The target is a DUF2492 family protein from Corallincola, and the binder is an antibody Fv. The site is a helical surface with adjoining loops, where a hydrophobic patch lies among acidic residues and arginines.

Target sequence: MTSIHGHKVLELILSSAPNQSLTELRQLVINNFGADAIYHTCSESDMDLDSLLAFFVARGKVAGDDGALNVDETKICQHH

Starting Fv: VH: QVQLVQSGAEVKKPGSSVKVSCKASGGSFSKSDFSWVRQAPGQGLEWMGGIILDLGTTNYAQKFQGRVTITADESTSTAYMELSSLRSEDTAVYYCARADSRRPTNVMDVWGQGTTVTVSS VL: QSVLTQPPSVSEAPRQRVTISCSGSSSNIGAFAVNWYQQLPGKAPKLLIYYNNKRASGVSDRFSGSKSGTSASLAISGLQSEDEADYYCAAIEFSTRGSVFGGGTQLTVL

In silico complex, binder last:
């Protein structure tokens, strides 16, 4: 099973505009990568979607209110 | 292995302030995030707020906004929580807890021993 | 009133299995991973489960976690007297970007 870099999830959020809810965001990610997908970041592996989203929100990578989510591009990992 | 040692018990009068310290050892201080969680007698755990050290940001529970200040001193590997305008309802055990910065801030894998703060007239 | 709802107490006989439920909403458990903490009498809390179902270092495989929708569950098999403790679920709450805890569940082993 190939692990998906969290950056791809952030790109997906950026492309879907800021008018989505948490529920819509989760469904969008599931539709694109599958319900059982495994994710990683620059420094952590073996994350499910719930864990990845917790990380993004806690570190401010995903911002905005429910129904108007966005990505803070200044907080994206710069080590690509 | 990270350890957290908190300052000793305090007895305070209503209207005053308390500042609790949490000294970290055995790990990289700057790669940790710290939370403060309190527990009133016979009650459950209540998150007060936290600090993300590498971003320099703080986040407070709405209930404590305006009364709580969380800071850190990297030179002493110590996090602090100050609660002002104390009331009898603030009588509780105050815990500091840390998360590895590679994980969400609420994955609190190390806890201090707790600091009892008693607010009485 | 806790943001996350847990039964106040549960009990079960030694060597049996117990589950502790935790109910939330789409802005917390529905979106973000659940952690579980154990608090033995007179002690600080200790992380048991993170990322919904991953055991923390040194935690027995008798403890397991699961999540479905906006509800999570901690299961403890092979109950022992030393499992008597308070158990808390926790998750991120999106509206505050902070942590929220359940009200706690007191486990008694009869």

All structures here are predictions, and every effect on binding is computed from them rather than measured. Numbering is sequential along each chain. Antibody residues carry VH or VL, and the others belong to the target.

The first variant is VH R102F + VL G30S. In the starting design, VH Arg102 in CDR-H3 rests against Ser43, and the backbone of VL Gly30 in CDR-L1 hydrogen-bonds to Arg26. Computed binding drops sharply. The complex cannot be placed reliably, so there are no new contacts to tell us which swap does the damage.

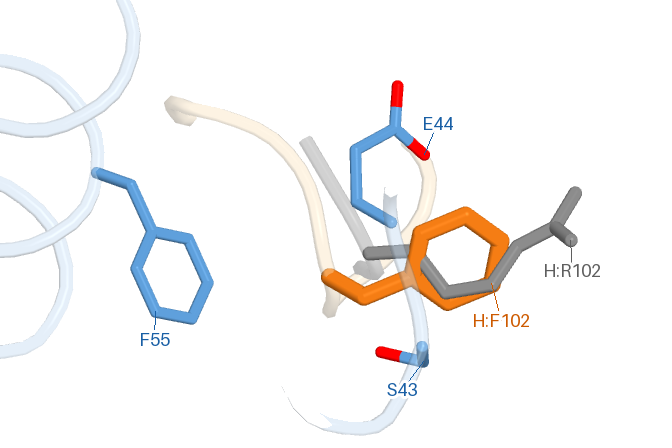
VH R102F beside Ser43, Glu44 and Phe55, with the old side chain gray, the new one orange and target residues blue. In every panel, a dashed line is a polar contact in that particular model; a bond that most other predictions lack is treated as absent in the text.

VL F32I + VL N52K changes two kinds of contact. VL Phe32 in CDR-L1 covers Leu22, Leu53, Ala54 and Val57, while VL Asn52 in CDR-H2's light-chain counterpart, CDR-L2, hydrogen-bonds to Asp48 and Asp50. The calculation disfavors the pair and gives no dependable structure. Lysine looks reasonable beside aspartates, but its charge may not repay the loss of a short hydrogen-bonding side chain and an aromatic ring.

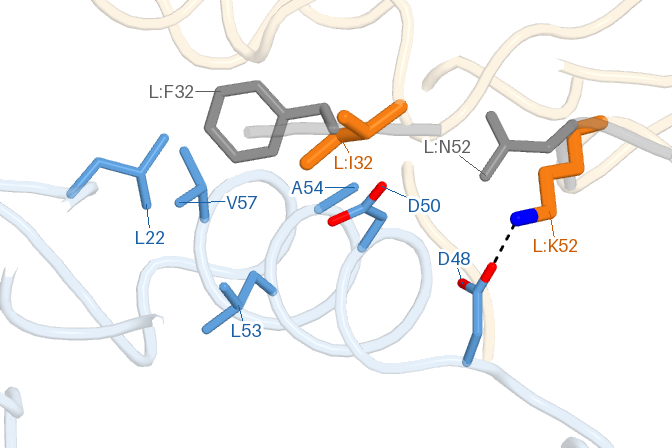
VL F32I + VL N52K with Leu22, Asp48, Asp50, Leu53, Ala54 and Val57.

VH D54E + VH R103Y alters residues that form salt bridges: VH Asp54 in CDR-H2 with Arg59, and VH Arg103 in CDR-H3 with Glu44. The modelled interaction gets weaker, and the geometry is uncertain. Either the longer acid or the missing positive charge could be responsible.

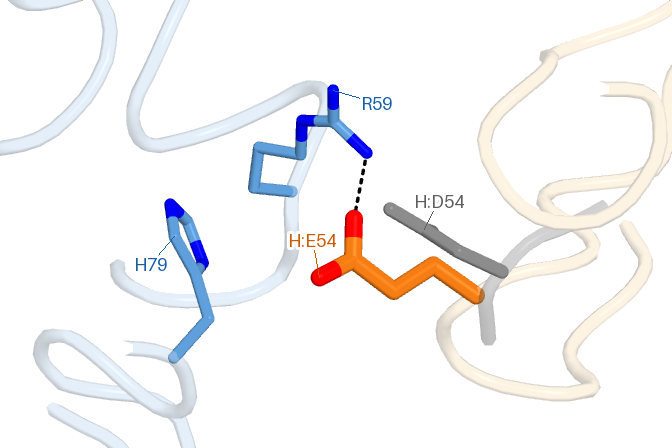
VH D54E with Arg59 and His79.

In VH S101N + VL A31D, both original residues make backbone hydrogen bonds, VH Ser101 in CDR-H3 to Arg59 and VL Ala31 in CDR-L1 to Arg26. The alanine also touches Leu22. Computed binding goes down, with no trustworthy pose. A carboxylate beside Leu22 may be costly, though its effect cannot be separated from the VH swap.

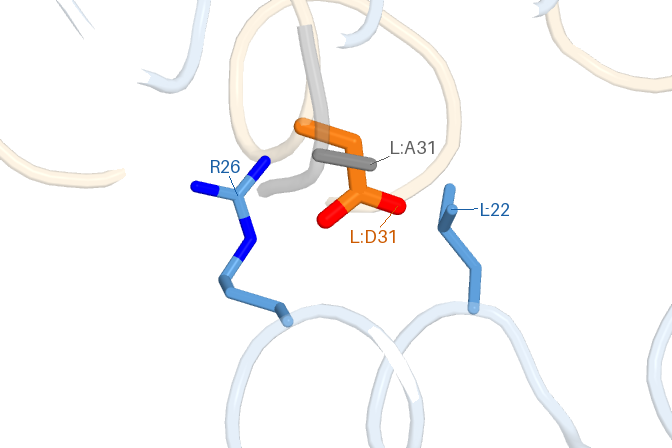
VL A31D near Leu22 and Arg26.

Next is VH R103F + VL F94I. VH Arg103 pairs with Glu44, and VL Phe94 in CDR-L3 lies against Leu22, Val57, Leu69 and the loop from Gly64 to Asp66. Computed binding is essentially unchanged, so the starting Fv remains the working design.

VH Phe103 only grazes Glu44, Phe55 and Arg59, while VL Ile94 retains Leu22, Val57 and Asp66. Elsewhere, VH Asp54 loses its salt bridge, VH Thr105 its packing on Ala58, and VL Tyr51 its hydrogen bond to Glu44. New contacts may compensate: VL Lys54 reaches Glu44 and the Ser45 backbone, and VL Arg97 bonds to the Val62 backbone.

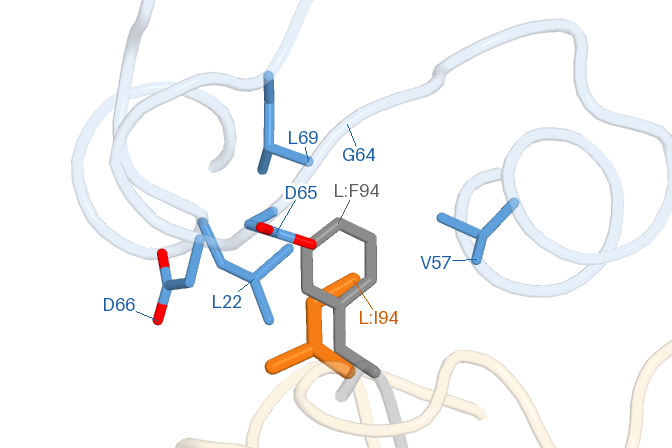
VL F94I among Leu22, Val57, Gly64, Asp65, Asp66 and Leu69.

VH I52V + VL F94P shortens a CDR-H2 residue that just brushes Ala58 and Arg59, and replaces the ring lying between Leu22 and the Gly64 loop. This variant is strongly disfavored by the calculation, and no clear binding mode emerges. Proline could both cover less surface and distort CDR-L3, although the valine may contribute.

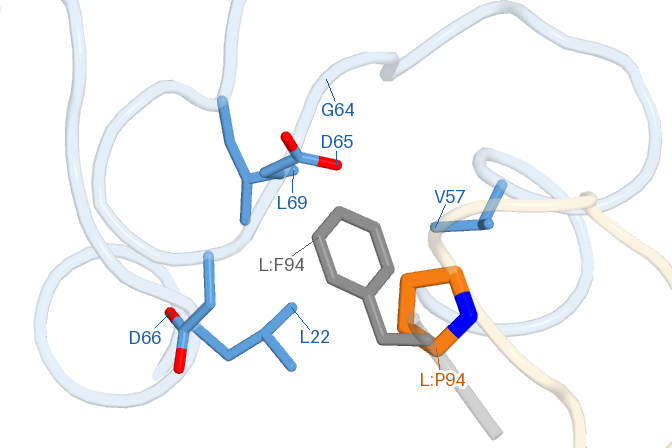
VL F94P with Leu22, Val57, Leu69 and the Gly64 to Asp66 loop.

VL A31Y + VL F94M replaces an alanine and a phenylalanine that both touch Leu22. The modelled interaction becomes much weaker. Without a reliable structure, crowding by the tyrosine and poorer packing by the flexible methionine remain guesses.

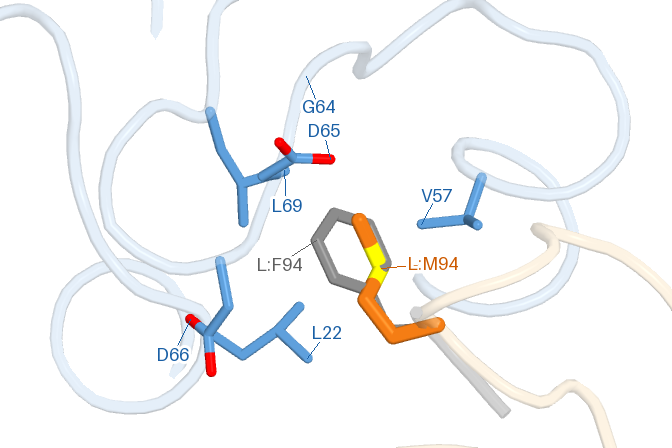
VL F94M against Leu22, Val57, Gly64, Asp65, Asp66 and Leu69.

VH I52Y, on its own, puts a large ring where isoleucine only skims Ala58 and Arg59. Computed binding falls, and the pose is unresolved. A light contact need not mean spare room, and the ring may disturb the VH residues gathered around Arg59.

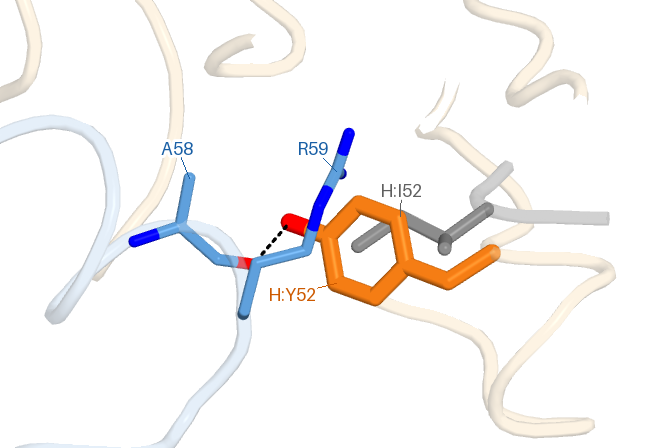
VH I52Y beside Ala58 and Arg59.

VL Y51N replaces a CDR-L2 tyrosine that hydrogen-bonds to Glu44 and lies against the target's Met47 and Ser51. The calculation disfavors it and yields no convincing arrangement. Asparagine is probably too short to supply both the polar reach and the packing.

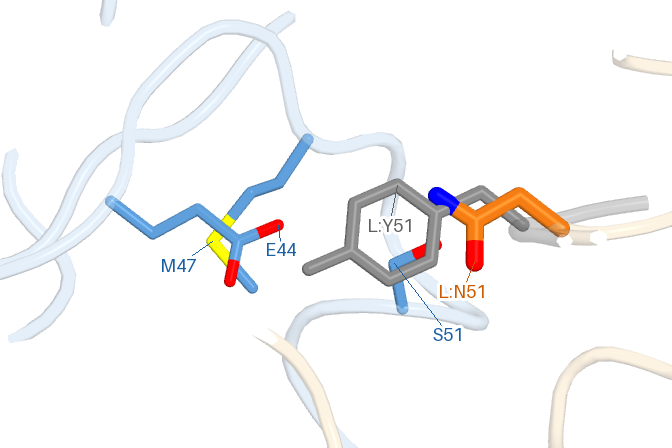
VL Y51N with the target's Glu44, Met47 and Ser51.

VL A31V modestly enlarges the alanine that touches Leu22 and bonds through its backbone to Arg26. The modelled interaction gets stronger, and this becomes the working design. Valine packs against both residues, although the backbone bond is no longer seen and VL Ile92 eases away from Ala54. A compact hydrophobic group seems to suit Leu22 and the aliphatic stem of Arg26, consistent with the results for the variants carrying aspartate or tyrosine here.

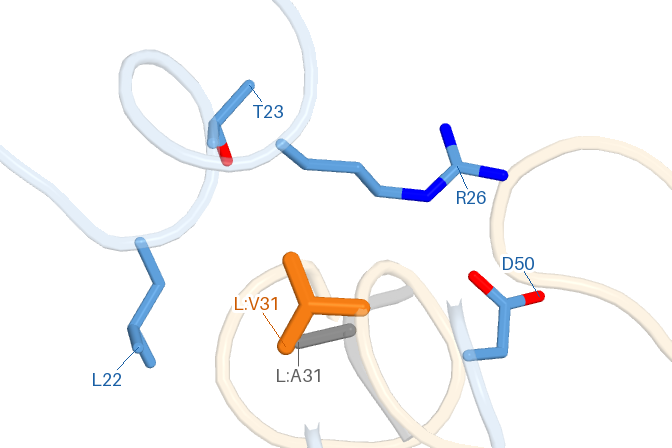
VL A31V with Leu22, Thr23, Arg26 and Asp50.

On that background, VH T105S removes a methyl group from the CDR-H3 threonine resting on Ala58. Computed binding goes down. Serine hardly reaches Ala58, and VL Gly30 loses its bond to Arg26. These losses presumably outweigh the return of VL Ile92 to Ala54.

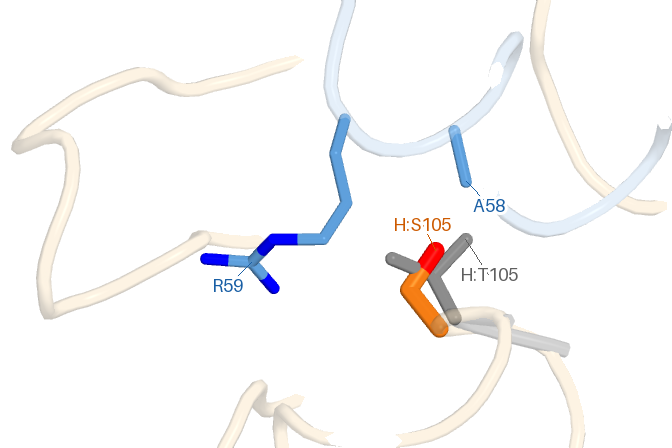
VH T105S near Ala58 and Arg59.

VL F32V trims the side chain spanning Leu22, Leu53, Ala54 and Val57. The modelled interaction is far weaker, with no credible pose to inspect. Taken with the earlier isoleucine variant, this suggests that a smaller, branched side chain cannot cover the patch as the ring does.

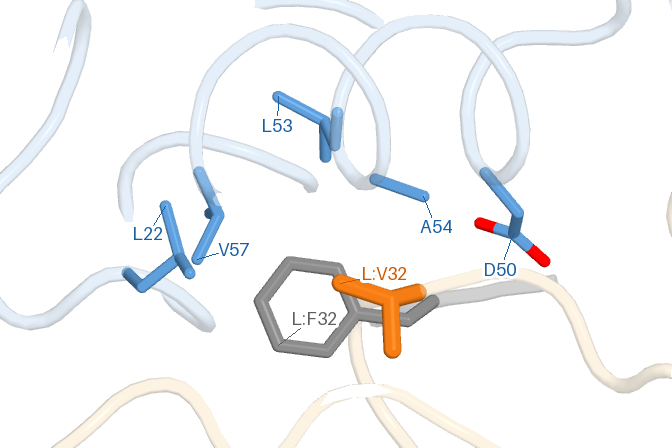
VL F32V with Leu22, Asp50, Leu53, Ala54 and Val57.

VL I92L moves the branch point of a CDR-L3 side chain that now sits at the edge of contact with Ala54, Val57 and Ala58. The calculation favors the swap, and it joins VL A31V in the working design. Leucine packs against all three. Since the volume is the same, the gain probably comes from a shape that better meets the helix.

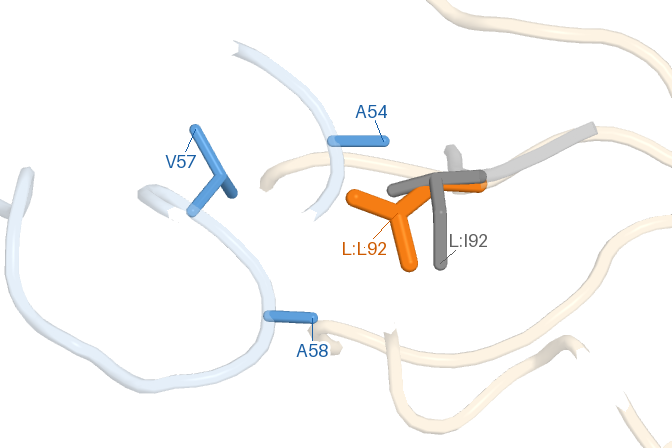
VL I92L facing Ala54, Val57 and Ala58.

VL A33P changes a CDR-L1 alanine that touches Asp50 and Ser51 and shares a main-chain hydrogen bond with Asp50. Computed binding decreases. Proline keeps the packing and adds Ala54, but the hydrogen bond disappears and VL Tyr51 leaves Met47. The likely cause is that proline has no amide hydrogen to donate.

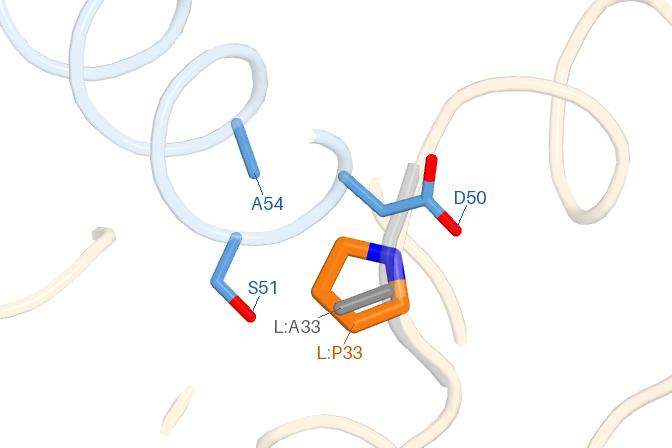
VL A33P beside Asp50, Ser51 and Ala54.

VH T105S + VL F94Y revisits the threonine on Ala58 and adds a hydroxyl to the ring now touching Leu22, Val57, Asp65, Asp66 and Leu69. Computed binding goes up, and both swaps are carried forward. VL Tyr94 packs against Leu22, Val57, Gly64 and Leu69 and hydrogen-bonds to the backbone of Ala63 and Gly64. VH Ser105 again scarcely meets Ala58, and VL Tyr51 loses packing against Glu44. Because the serine alone was disfavored, the tyrosine probably supplies the gain, though that comparison predates VL I92L.

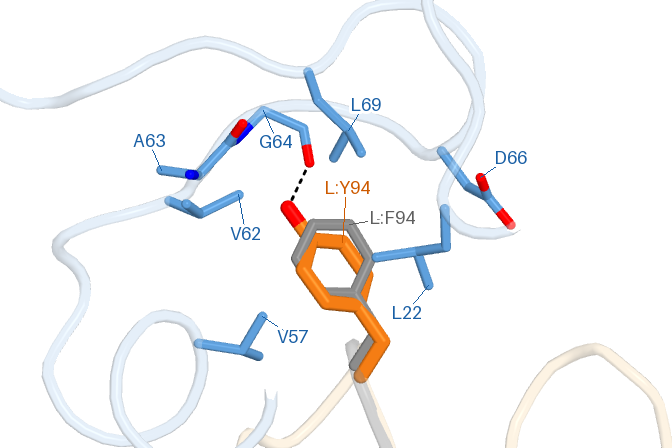
VL F94Y with Leu22, Val57, Val62, Ala63, Gly64, Asp66 and Leu69.

VL Y51Q + VL Y94F replaces one tyrosine engaging Glu44, Met47 and Ser51, and another bonded to Ala63 and Gly64. The modelled interaction weakens. VL Gln51 keeps Ser51 and, along with VL Lys54, finds the Asp46 backbone, but gives up Glu44 and Met47. VL Phe94 still packs but loses the hydrogen bonds, and VL Leu92 slips off Ala58. Both swaps plausibly cost something.

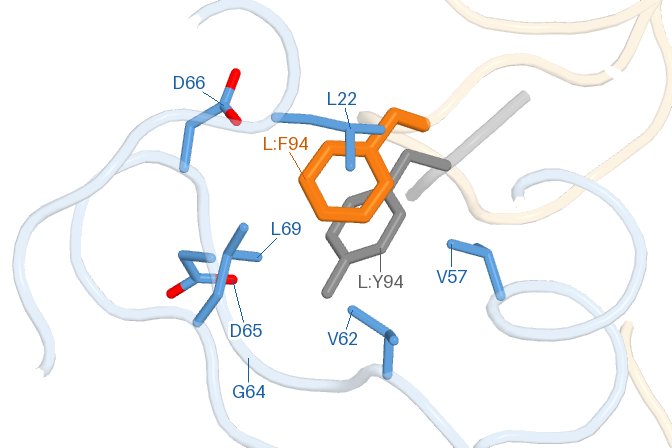
VL Y94F with Leu22, Val57, Val62, Leu69 and the Gly64 to Asp66 loop.

The best design overall is VH T105S + VL A31V + VL I92L + VL F94Y. The calculation strongly favors it over the start, with moderate confidence in the predicted interface.

Final Fv: VH: QVQLVQSGAEVKKPGSSVKVSCKASGGSFSKSDFSWVRQAPGQGLEWMGGIILDLGTTNYAQKFQGRVTITADESTSTAYMELSSLRSEDTAVYYCARADSRRPSNVMDVWGQGTTVTVSS VL: QSVLTQPPSVSEAPRQRVTISCSGSSSNIGVFAVNWYQQLPGKAPKLLIYYNNKRASGVSDRFSGSKSGTSASLAISGLQSEDEADYYCAALEYSTRGSVFGGGTQLTVL

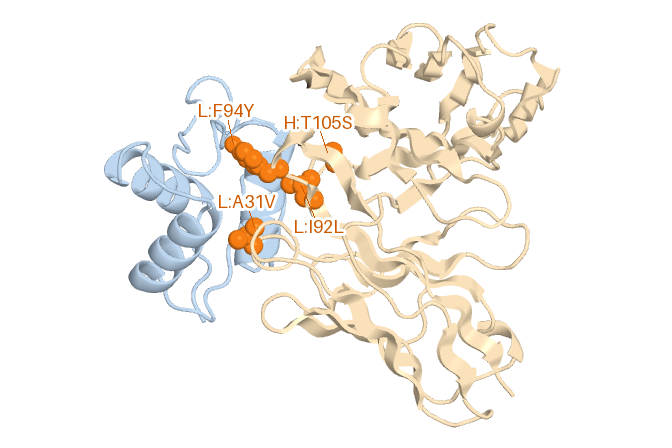
The final complex, with the target pale blue, the binder pale orange and side chains that differ from the start as orange spheres.

Against this target, the predictions favor close hydrophobic coverage of Leu22, Ala54, Val57 and their neighbors: an aromatic ring at VL 32, a compact valine at VL 31 and leucine at VL 92. At VL 94 they appear to prefer tyrosine, which combines packing with hydrogen bonds to the target's loop backbone.

Around that core, the favored model holds Arg59 with VH Asp33 and VH Asp54. It meets Glu44, Asp46 and Asp50 with VH Arg103, VL Lys54 and VL Lys67, respectively, supported by hydrogen bonds from VL Tyr51, VL Asn52 and the VL Ala33 backbone. The charged partners were never changed alone, so their individual worth is uncertain. The predictions argue against shrinking the rings at VL 32 and VL 51, placing proline at VL 33 or adding bulk at VH 52. Paired swaps also caution, less directly, against an acid or a large ring at VL 31, and against proline or methionine at VL 94.